The target is a lipocalin-like domain-containing protein from Acetobacter.

Target sequence: MSVYLRAALALTCSLLAVQSATAAPVTTKTLPEWMLGEWVVTHVYQARGMDRTYFDPYQYYPGKHMTITPRQLLLTDFGCEVESVTHSTGRFKAVFSEGIGGLTPGMFDGLPKFPEKITYEKVKCSHRLAVVKDDDSSDGKETHMVFEKTISDQWNVIIRSHTEIDLPYYGNNYLQLRKVTPATS

Starting minibinder: GLSDEELVSKLSKAVTGMKTEEDAAEAVELAFAILAKGNPDAIKQMGKILRENKSKVKRLKKAAKNSINEVDPDDFIELLKILNQVEEEK

Modelled complex:
Amino acid sequence: MSVYLRAALALTCSLLAVQSATAAPVTTKTLPEWMLGEWVVTHVYQARGMDRTYFDPYQYYPGKHMTITPRQLLLTDFGCEVESVTHSTGRFKAVFSEGIGGLTPGMFDGLPKFPEKITYEKVKCSHRLAVVKDDDSSDGKETHMVFEKTISDQWNVIIRSHTEIDLPYYGNNYLQLRKVTPATS
Amino acid sequence: GLSDEELVSKLSKAVTGMKTEEDAAEAVELAFAILAKGNPDAIKQMGKILRENKSKVKRLKKAAKNSINEVDPDDFIELLKILNQVEEEK
């Protein structure tokens, strides 16, 4: 088809919202601007059968911050040095399992209901980072260290809205986060 | 190698009697040995030792950071998560 014919069909079909359904996912080098900033963990769900006597994610993660920059995702213990970001859609069960070591939603108690299809950012990490609290800083600022054994990694950041995201995470945890309003200090 | 019971006993002594940076490094080495073996009961006992010695946690965290490239990344973060949680408890 000629360039003019495709342009004309695109204008016509844009009123019907069908044009983008067949387009390839968009891949970029950086996270989208709306995601940038501070996020707080509001809810934690862990797989059944985990021993929590020496470490309890239900006590640890709520209230922890995730800092998102164009090329980094930094949450209290692990971080991601971003290699690429692919804006994607997928079946919730597949995206969940891909992000959490193959575990299925049915292995978790109390998960909220999700649409069958969801939108997410597929974040490929060139490096896994260790996010470490700086005990010598008066402001408690977190720093990160790069593991010399570079481990490529992937974070599936599920988009509920521009202020609410979900994250299948390490330790068989599923996290829900809310964007922090800059004036809430 | 040492049994889980021997590692836990040595860890308890190393943490309780900690005075120097070398003492902290030894305690960290023992903690990583316990994590590497993966016995849940030994790790639970390690958590109890650390909770009983909260005043030592900052030095243990400093010493642990020096080992980031010598240990399994998952064990490194597991120890730091335990130490952070102990430090945050009232």

All structures and binding effects here are computed, not measured.

Problem: In the binder's helix 4, K61 forms a salt bridge with target D135, and I68 rests against target M145 and F147. In helix 5, E87 sits near the similarly charged target D135. What does K61R/I68W/E87Y do?

Solution: Computed binding goes down, so the starting design remains the current lead. The model cannot place this variant reliably, and no single substitution can be blamed.

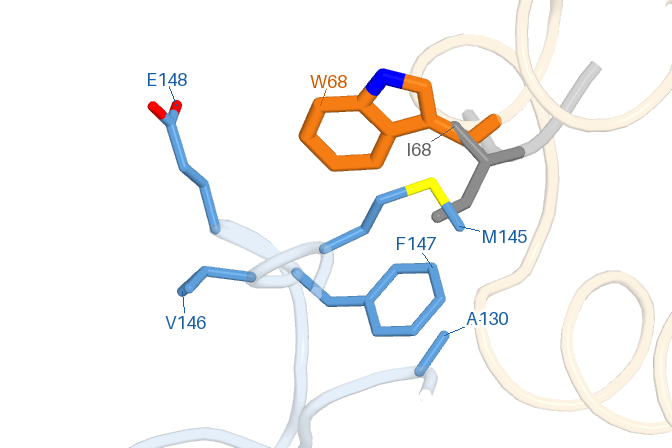
I68W near target M145 and F147, with the old side chain gray, the new one orange and target residues blue. Here and below, any dashes link polar atoms that lie close in one sampled model; the text follows the consensus of the predictions, so the two can differ.

Problem: Binder N69, in helix 4, touches target E148 and hydrogen-bonds to its backbone. How does N69H fare?

Solution: It ranks about the same and is not kept. Histidine still touches target E148 but loses the hydrogen bond, while binder F76 loses contact with target A130. That hydrogen bond appears dispensable.

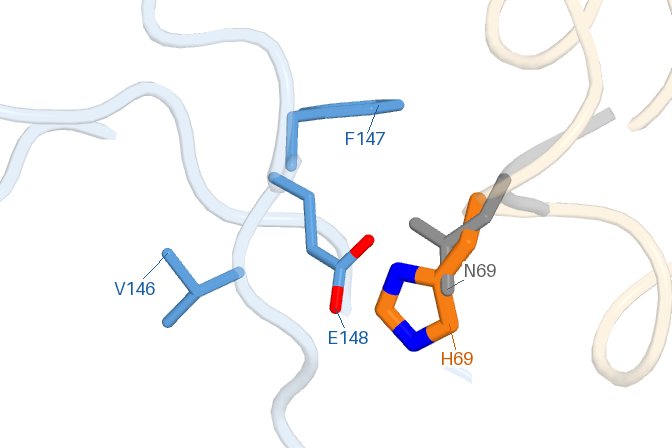
N69H beside target V146, F147 and E148.

Problem: Binder R51, in helix 3, hydrogen-bonds to the backbone of target Y54. Binder I68 meets target M145 and F147, and binder F76, in helix 5, lies against target A130 and F147. What follows from R51K/I68T/F76W?

Solution: The variant is less likely to bind, by the model, and is dropped. No dependable complex emerges. A small polar threonine and a bulky tryptophan may fit poorly around target F147, though their effects cannot be separated from R51K.

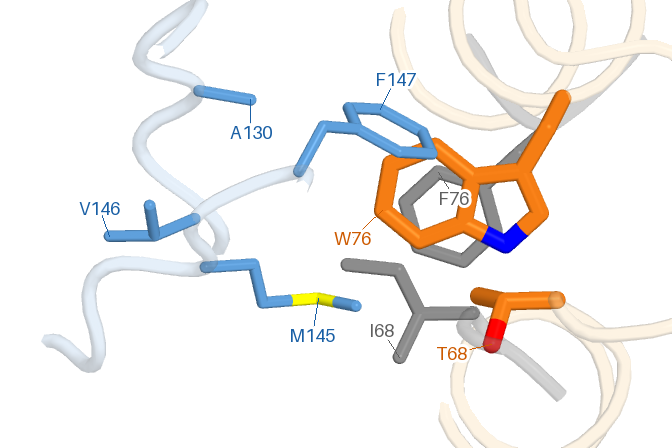
F76W and I68T with target A130, M145 and F147.

Problem: In helix 4, binder K65 touches target V132 and hydrogen-bonds to the backbone of target K133. Binder N69 bonds to the backbone of target E148, and binder E87 lies near target D135. How does K65R/N69T/E87D compare?

Solution: It ranks worse, leaving the current lead in place. Its position on the target is uncertain, so contacts offer no explanation. Every charge is preserved, which suggests that side-chain length or shape matters somewhere in this set.

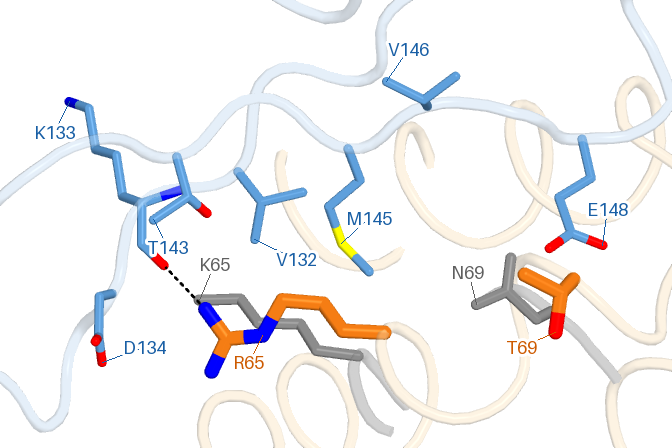
K65R and N69T with target V132, K133 and E148.

Problem: Binder E87 puts a negative charge near the negative target D135. What happens when E87K reverses it?

Solution: The substitution is predicted to weaken binding and is set aside. Simple electrostatics would favor lysine, and without a trustworthy bound structure the result goes unexplained.

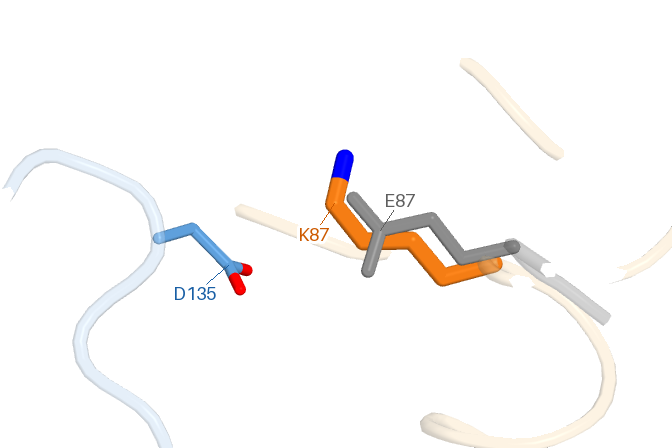
E87K with target D135.

Problem: Binder E88, in helix 5, forms a salt bridge with target K64. What is the effect of E88W?

Solution: Computed binding goes down, and E88 stays. The model finds no convincing arrangement. Tryptophan cannot supply the negative half of a salt bridge, and its bulk may add to the cost.

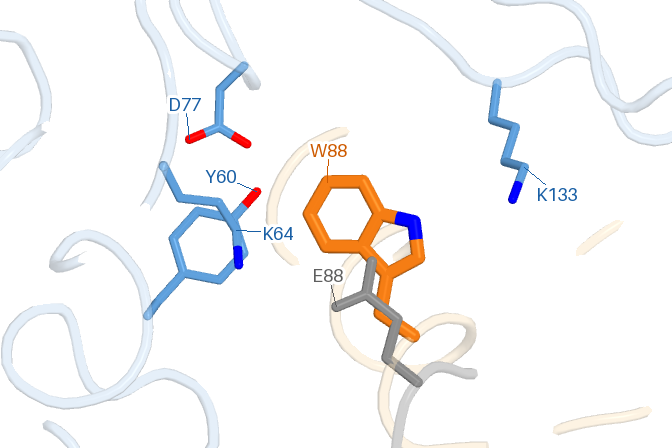
E88W near target Y60, K64 and D77.

Problem: The ring of binder F76 contacts target A130 and F147. How does the polar substitution F76Q rank?

Solution: It ranks worse and is discarded, with no reliable placement on the target. Glutamine's amide is probably a poor partner for these nonpolar side chains, which offer it no hydrogen bonds.

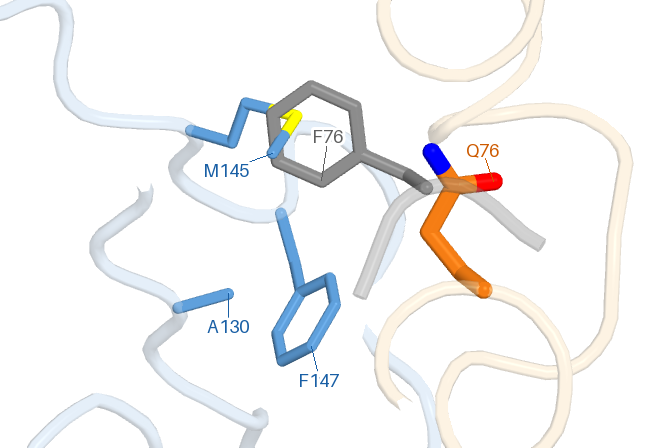
F76Q beside target A130, M145 and F147.

Problem: Binder I68 contacts target M145 and F147. In helix 5, binder E78 only grazes target Y54, and binder E87 neighbors target D135. What does I68W/E78D/E87D do?

Solution: Computed binding is about level, so the current lead stands. Tryptophan reaches target A130, F147, E148 and K149, with a backbone hydrogen bond to K149, while neither aspartate holds a steady contact. Binder V71 and P73 also engage target K149, but the salt bridge from binder K62 to target D136 is among the contacts lost. Gains and losses may cancel. Since I68W is tolerated here, it need not be the culprit in K61R/I68W/E87Y.

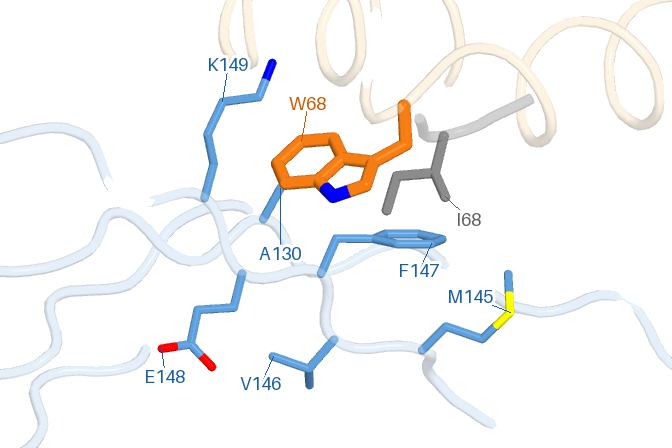
I68W with target A130, F147, E148 and K149.

Problem: Binder E88 pairs with the positive target K64. What comes of E88Q, which is similar in shape but neutral?

Solution: It is expected to reduce affinity and is not adopted. The bound structure is uncertain, but with glutamine and tryptophan both ranking worse, the negative charge is the likely requirement.

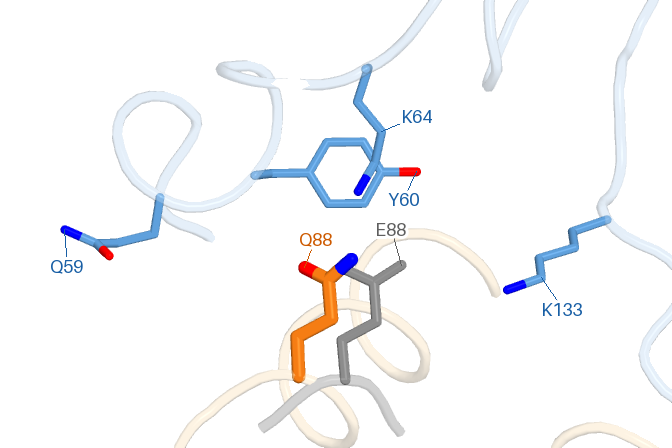
E88Q near target Q59, Y60 and K64.

Problem: Binder I68 sets a branched side chain against target M145 and F147. How does I68M, which is unbranched, compare?

Solution: The variant is about as likely to bind, by the model, and I68 is retained. Methionine touches the same target residues, suggesting that this spot accepts more than one hydrophobic shape.

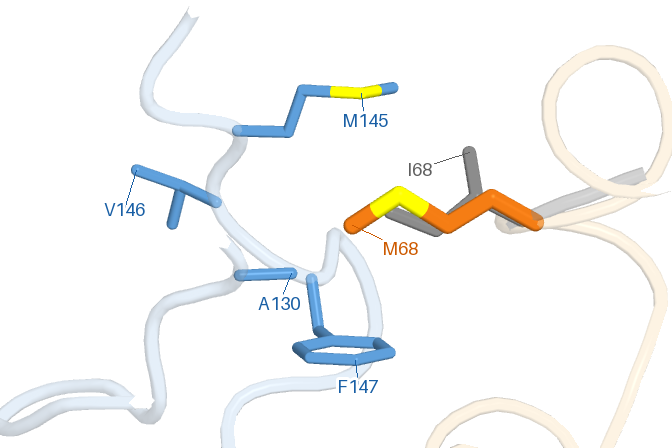
I68M beside target M145 and F147.

Problem: Binder F76 lies against target A130 and F147. What happens with F76L, which is hydrophobic but has no ring?

Solution: Computed binding goes down, so F76 remains. No complex is predicted with confidence. Taken with F76Q, this suggests that the site needs phenylalanine's size or flat ring as well as its nonpolar character.

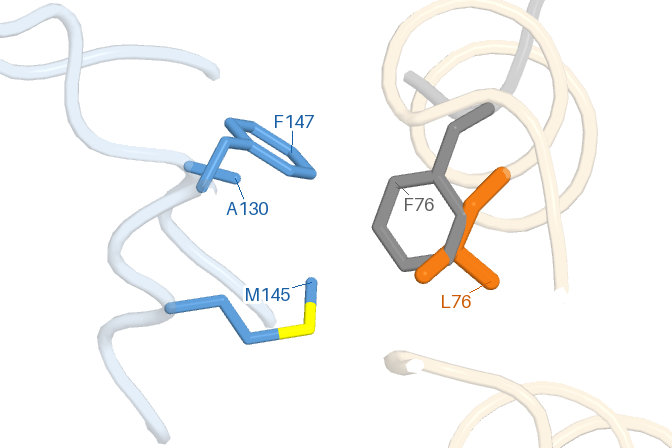
F76L with target A130, M145 and F147.

Problem: Binder E78 makes only glancing contact with target Y54. What does E78M do?

Solution: It is predicted to strengthen binding greatly, and this variant becomes the current lead. Methionine settles against target Y54, where a flexible nonpolar chain probably suits the aromatic ring better than a carboxylate does. Elsewhere, binder K58 and K62 gain contact with target D134, and binder K61 hydrogen-bonds to the backbone of target K133. Binder E87 no longer sits close to target D135, and binder F76 leaves target A130.

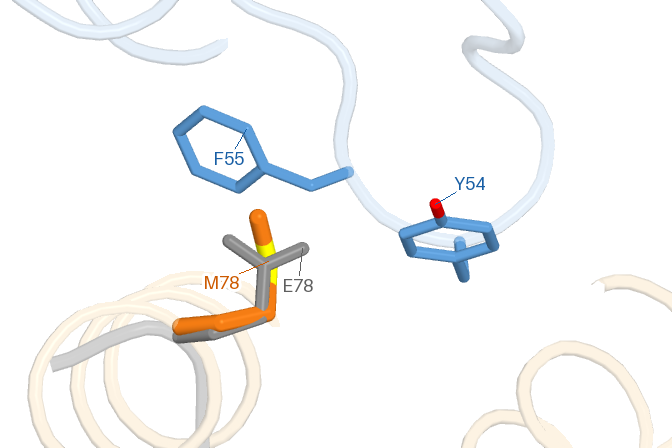
E78M beside target Y54 and F55.

Problem: In helix 5 of the current lead, M78 and I82 both contact target Y54, while N84 touches target Y60 and hydrogen-bonds to target D77. How does M78Q/I82K/N84H fare?

Solution: It ranks far worse and is dropped. The model cannot settle on a bound arrangement. Replacing two nonpolar neighbors of target Y54 with polar and charged ones is a plausible cause, though N84H may contribute.

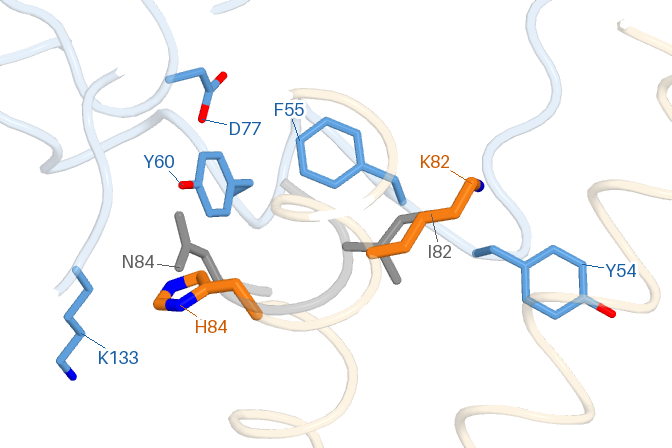
N84H and I82K with target Y54, Y60 and D77.

Problem: Binder N69 hydrogen-bonds to the backbone and side chain of target E148. In helix 5, binder D74 forms a salt bridge with target R128, and binder L80 touches target F78 and V132. What follows from N69F/D74L/L80Y?

Solution: Computed binding goes down sharply, and the current lead is unchanged. There is no reliable structure to inspect. The first two substitutions remove polar partners for the target and the third may crowd its site, but their shares are unknown.

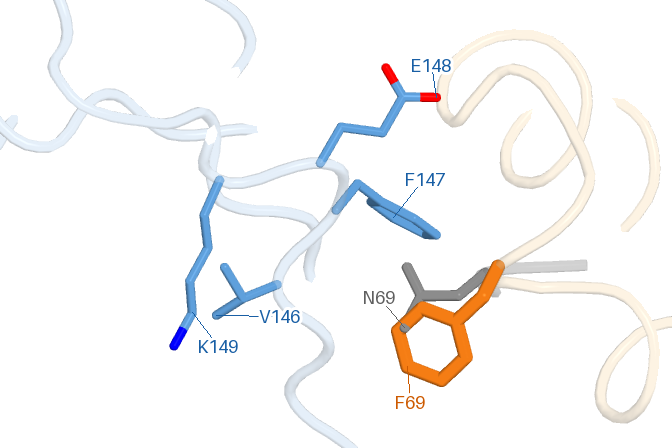
N69F near target F147, E148 and K149.

Problem: Binder K58, in helix 4, lies along the target's acidic loop residues D134, D135 and D136. Binder I82 contacts target Y54, and binder N84 meets target Y60 and D77. What is the effect of K58R/I82F/N84H?

Solution: The variant is far less likely to bind, by the model, and is not kept. Arginine forms a salt bridge with target D135, phenylalanine stays against target Y54, and histidine hydrogen-bonds to target Y60 in place of D77. Despite some gains elsewhere, binder K61, K62 and K65 lose interactions with target K133 and D134. Those losses may outweigh the gains, though the contacts do not clearly explain so large a drop.

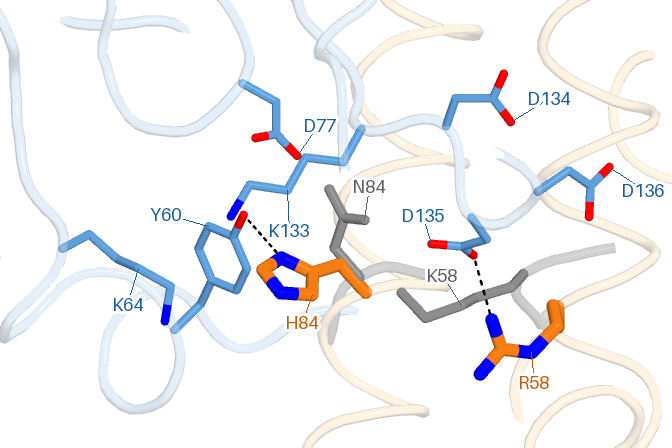
K58R and N84H with target Y60, D77, D134 and D135.

Problem: In the binder's helix 3, P40 just brushes target D51 and Y54, I43 rests on target Y54, and K44 touches target T53. How does P40E/I43K/K44N compare?

Solution: It is expected to enhance affinity and becomes the current lead. Glutamate hydrogen-bonds to target Y54, lysine keeps contact with that tyrosine, and asparagine hydrogen-bonds to the backbone and side chain of target T53. Binder R51 also bonds to the backbone of target T53 and binder M78 reaches target F55, while binder Q85 loses a bond to the backbone of target Y54. The added hydrogen bonds probably secure this loop, but the credit belongs to the set.

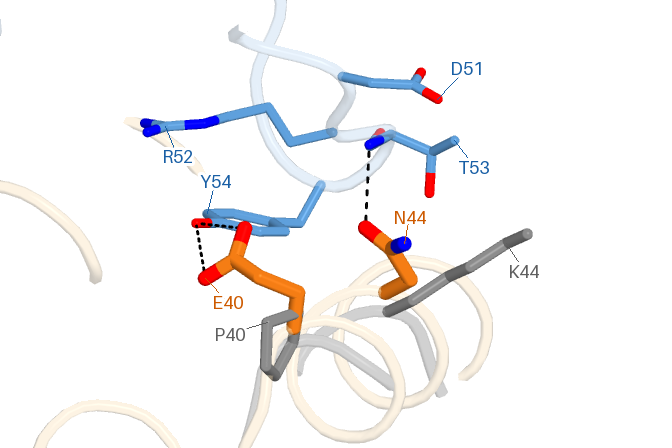
K44N and P40E beside target D51, R52, T53 and Y54.

Problem: Binder K65 now lies across target V132, T143 and M145, with a salt bridge to target D134 and a hydrogen bond to target T143. What does K65G do?

Solution: It ranks worse, so K65 stays. Glycine makes only faint contact with target V132 and M145. The cost probably comes from losing both lysine's long carbon chain and its charged tip, and glycine may also loosen the helix.

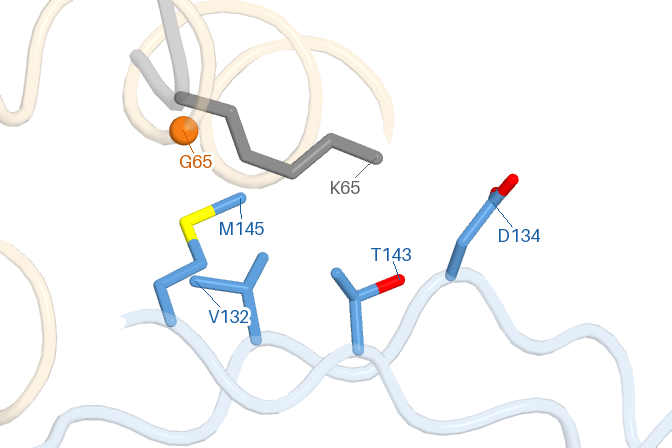
K65G with target V132, D134, T143 and M145.

The best design overall carries P40E/I43K/K44N/E78M. It ranks far better than the start, and its interface is predicted with confidence.

Final sequence: GLSDEELVSKLSKAVTGMKTEEDAAEAVELAFAILAKGNEDAKNQMGKILRENKSKVKRLKKAAKNSINEVDPDDFIMLLKILNQVEEEK

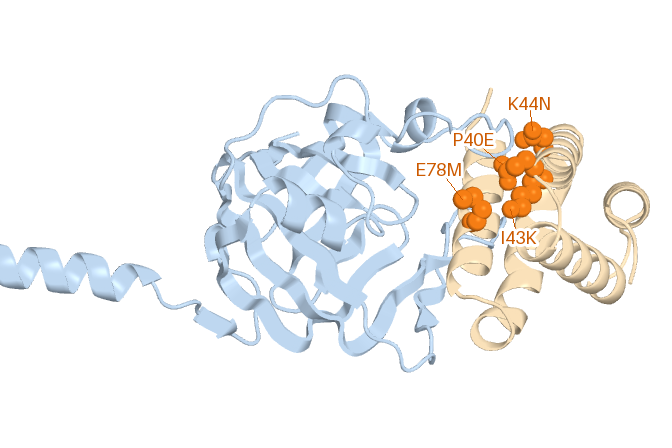
The final complex, with the target pale blue, the binder pale orange and side chains that differ from the start as orange spheres.

The predictions favor a binder that covers the target's T53, Y54 and F55 loop with both nonpolar and polar contacts. Methionine at binder position 78 is the clearest single gain, with I82 alongside it. Binder E40, K43 and N44 help as a group, likely through hydrogen bonds to that loop.

Around target F147, the model favors phenylalanine at binder position 76 and accepts isoleucine or methionine at 68. It also favors a negative binder E88 opposite target K64, and a long, positive binder K65 reaching target D134. Binder D74, I77, L80, K81, N84 and Q85 extend the interface, though none is tested alone.

The substitutions to avoid, by these predictions, remove the ring at binder position 76, the charge at 88 or the side chain at 65, or put lysine at 87. Polar replacements at 78 and 82 and histidine at 84 also deserve caution, although they rank worse only in combinations.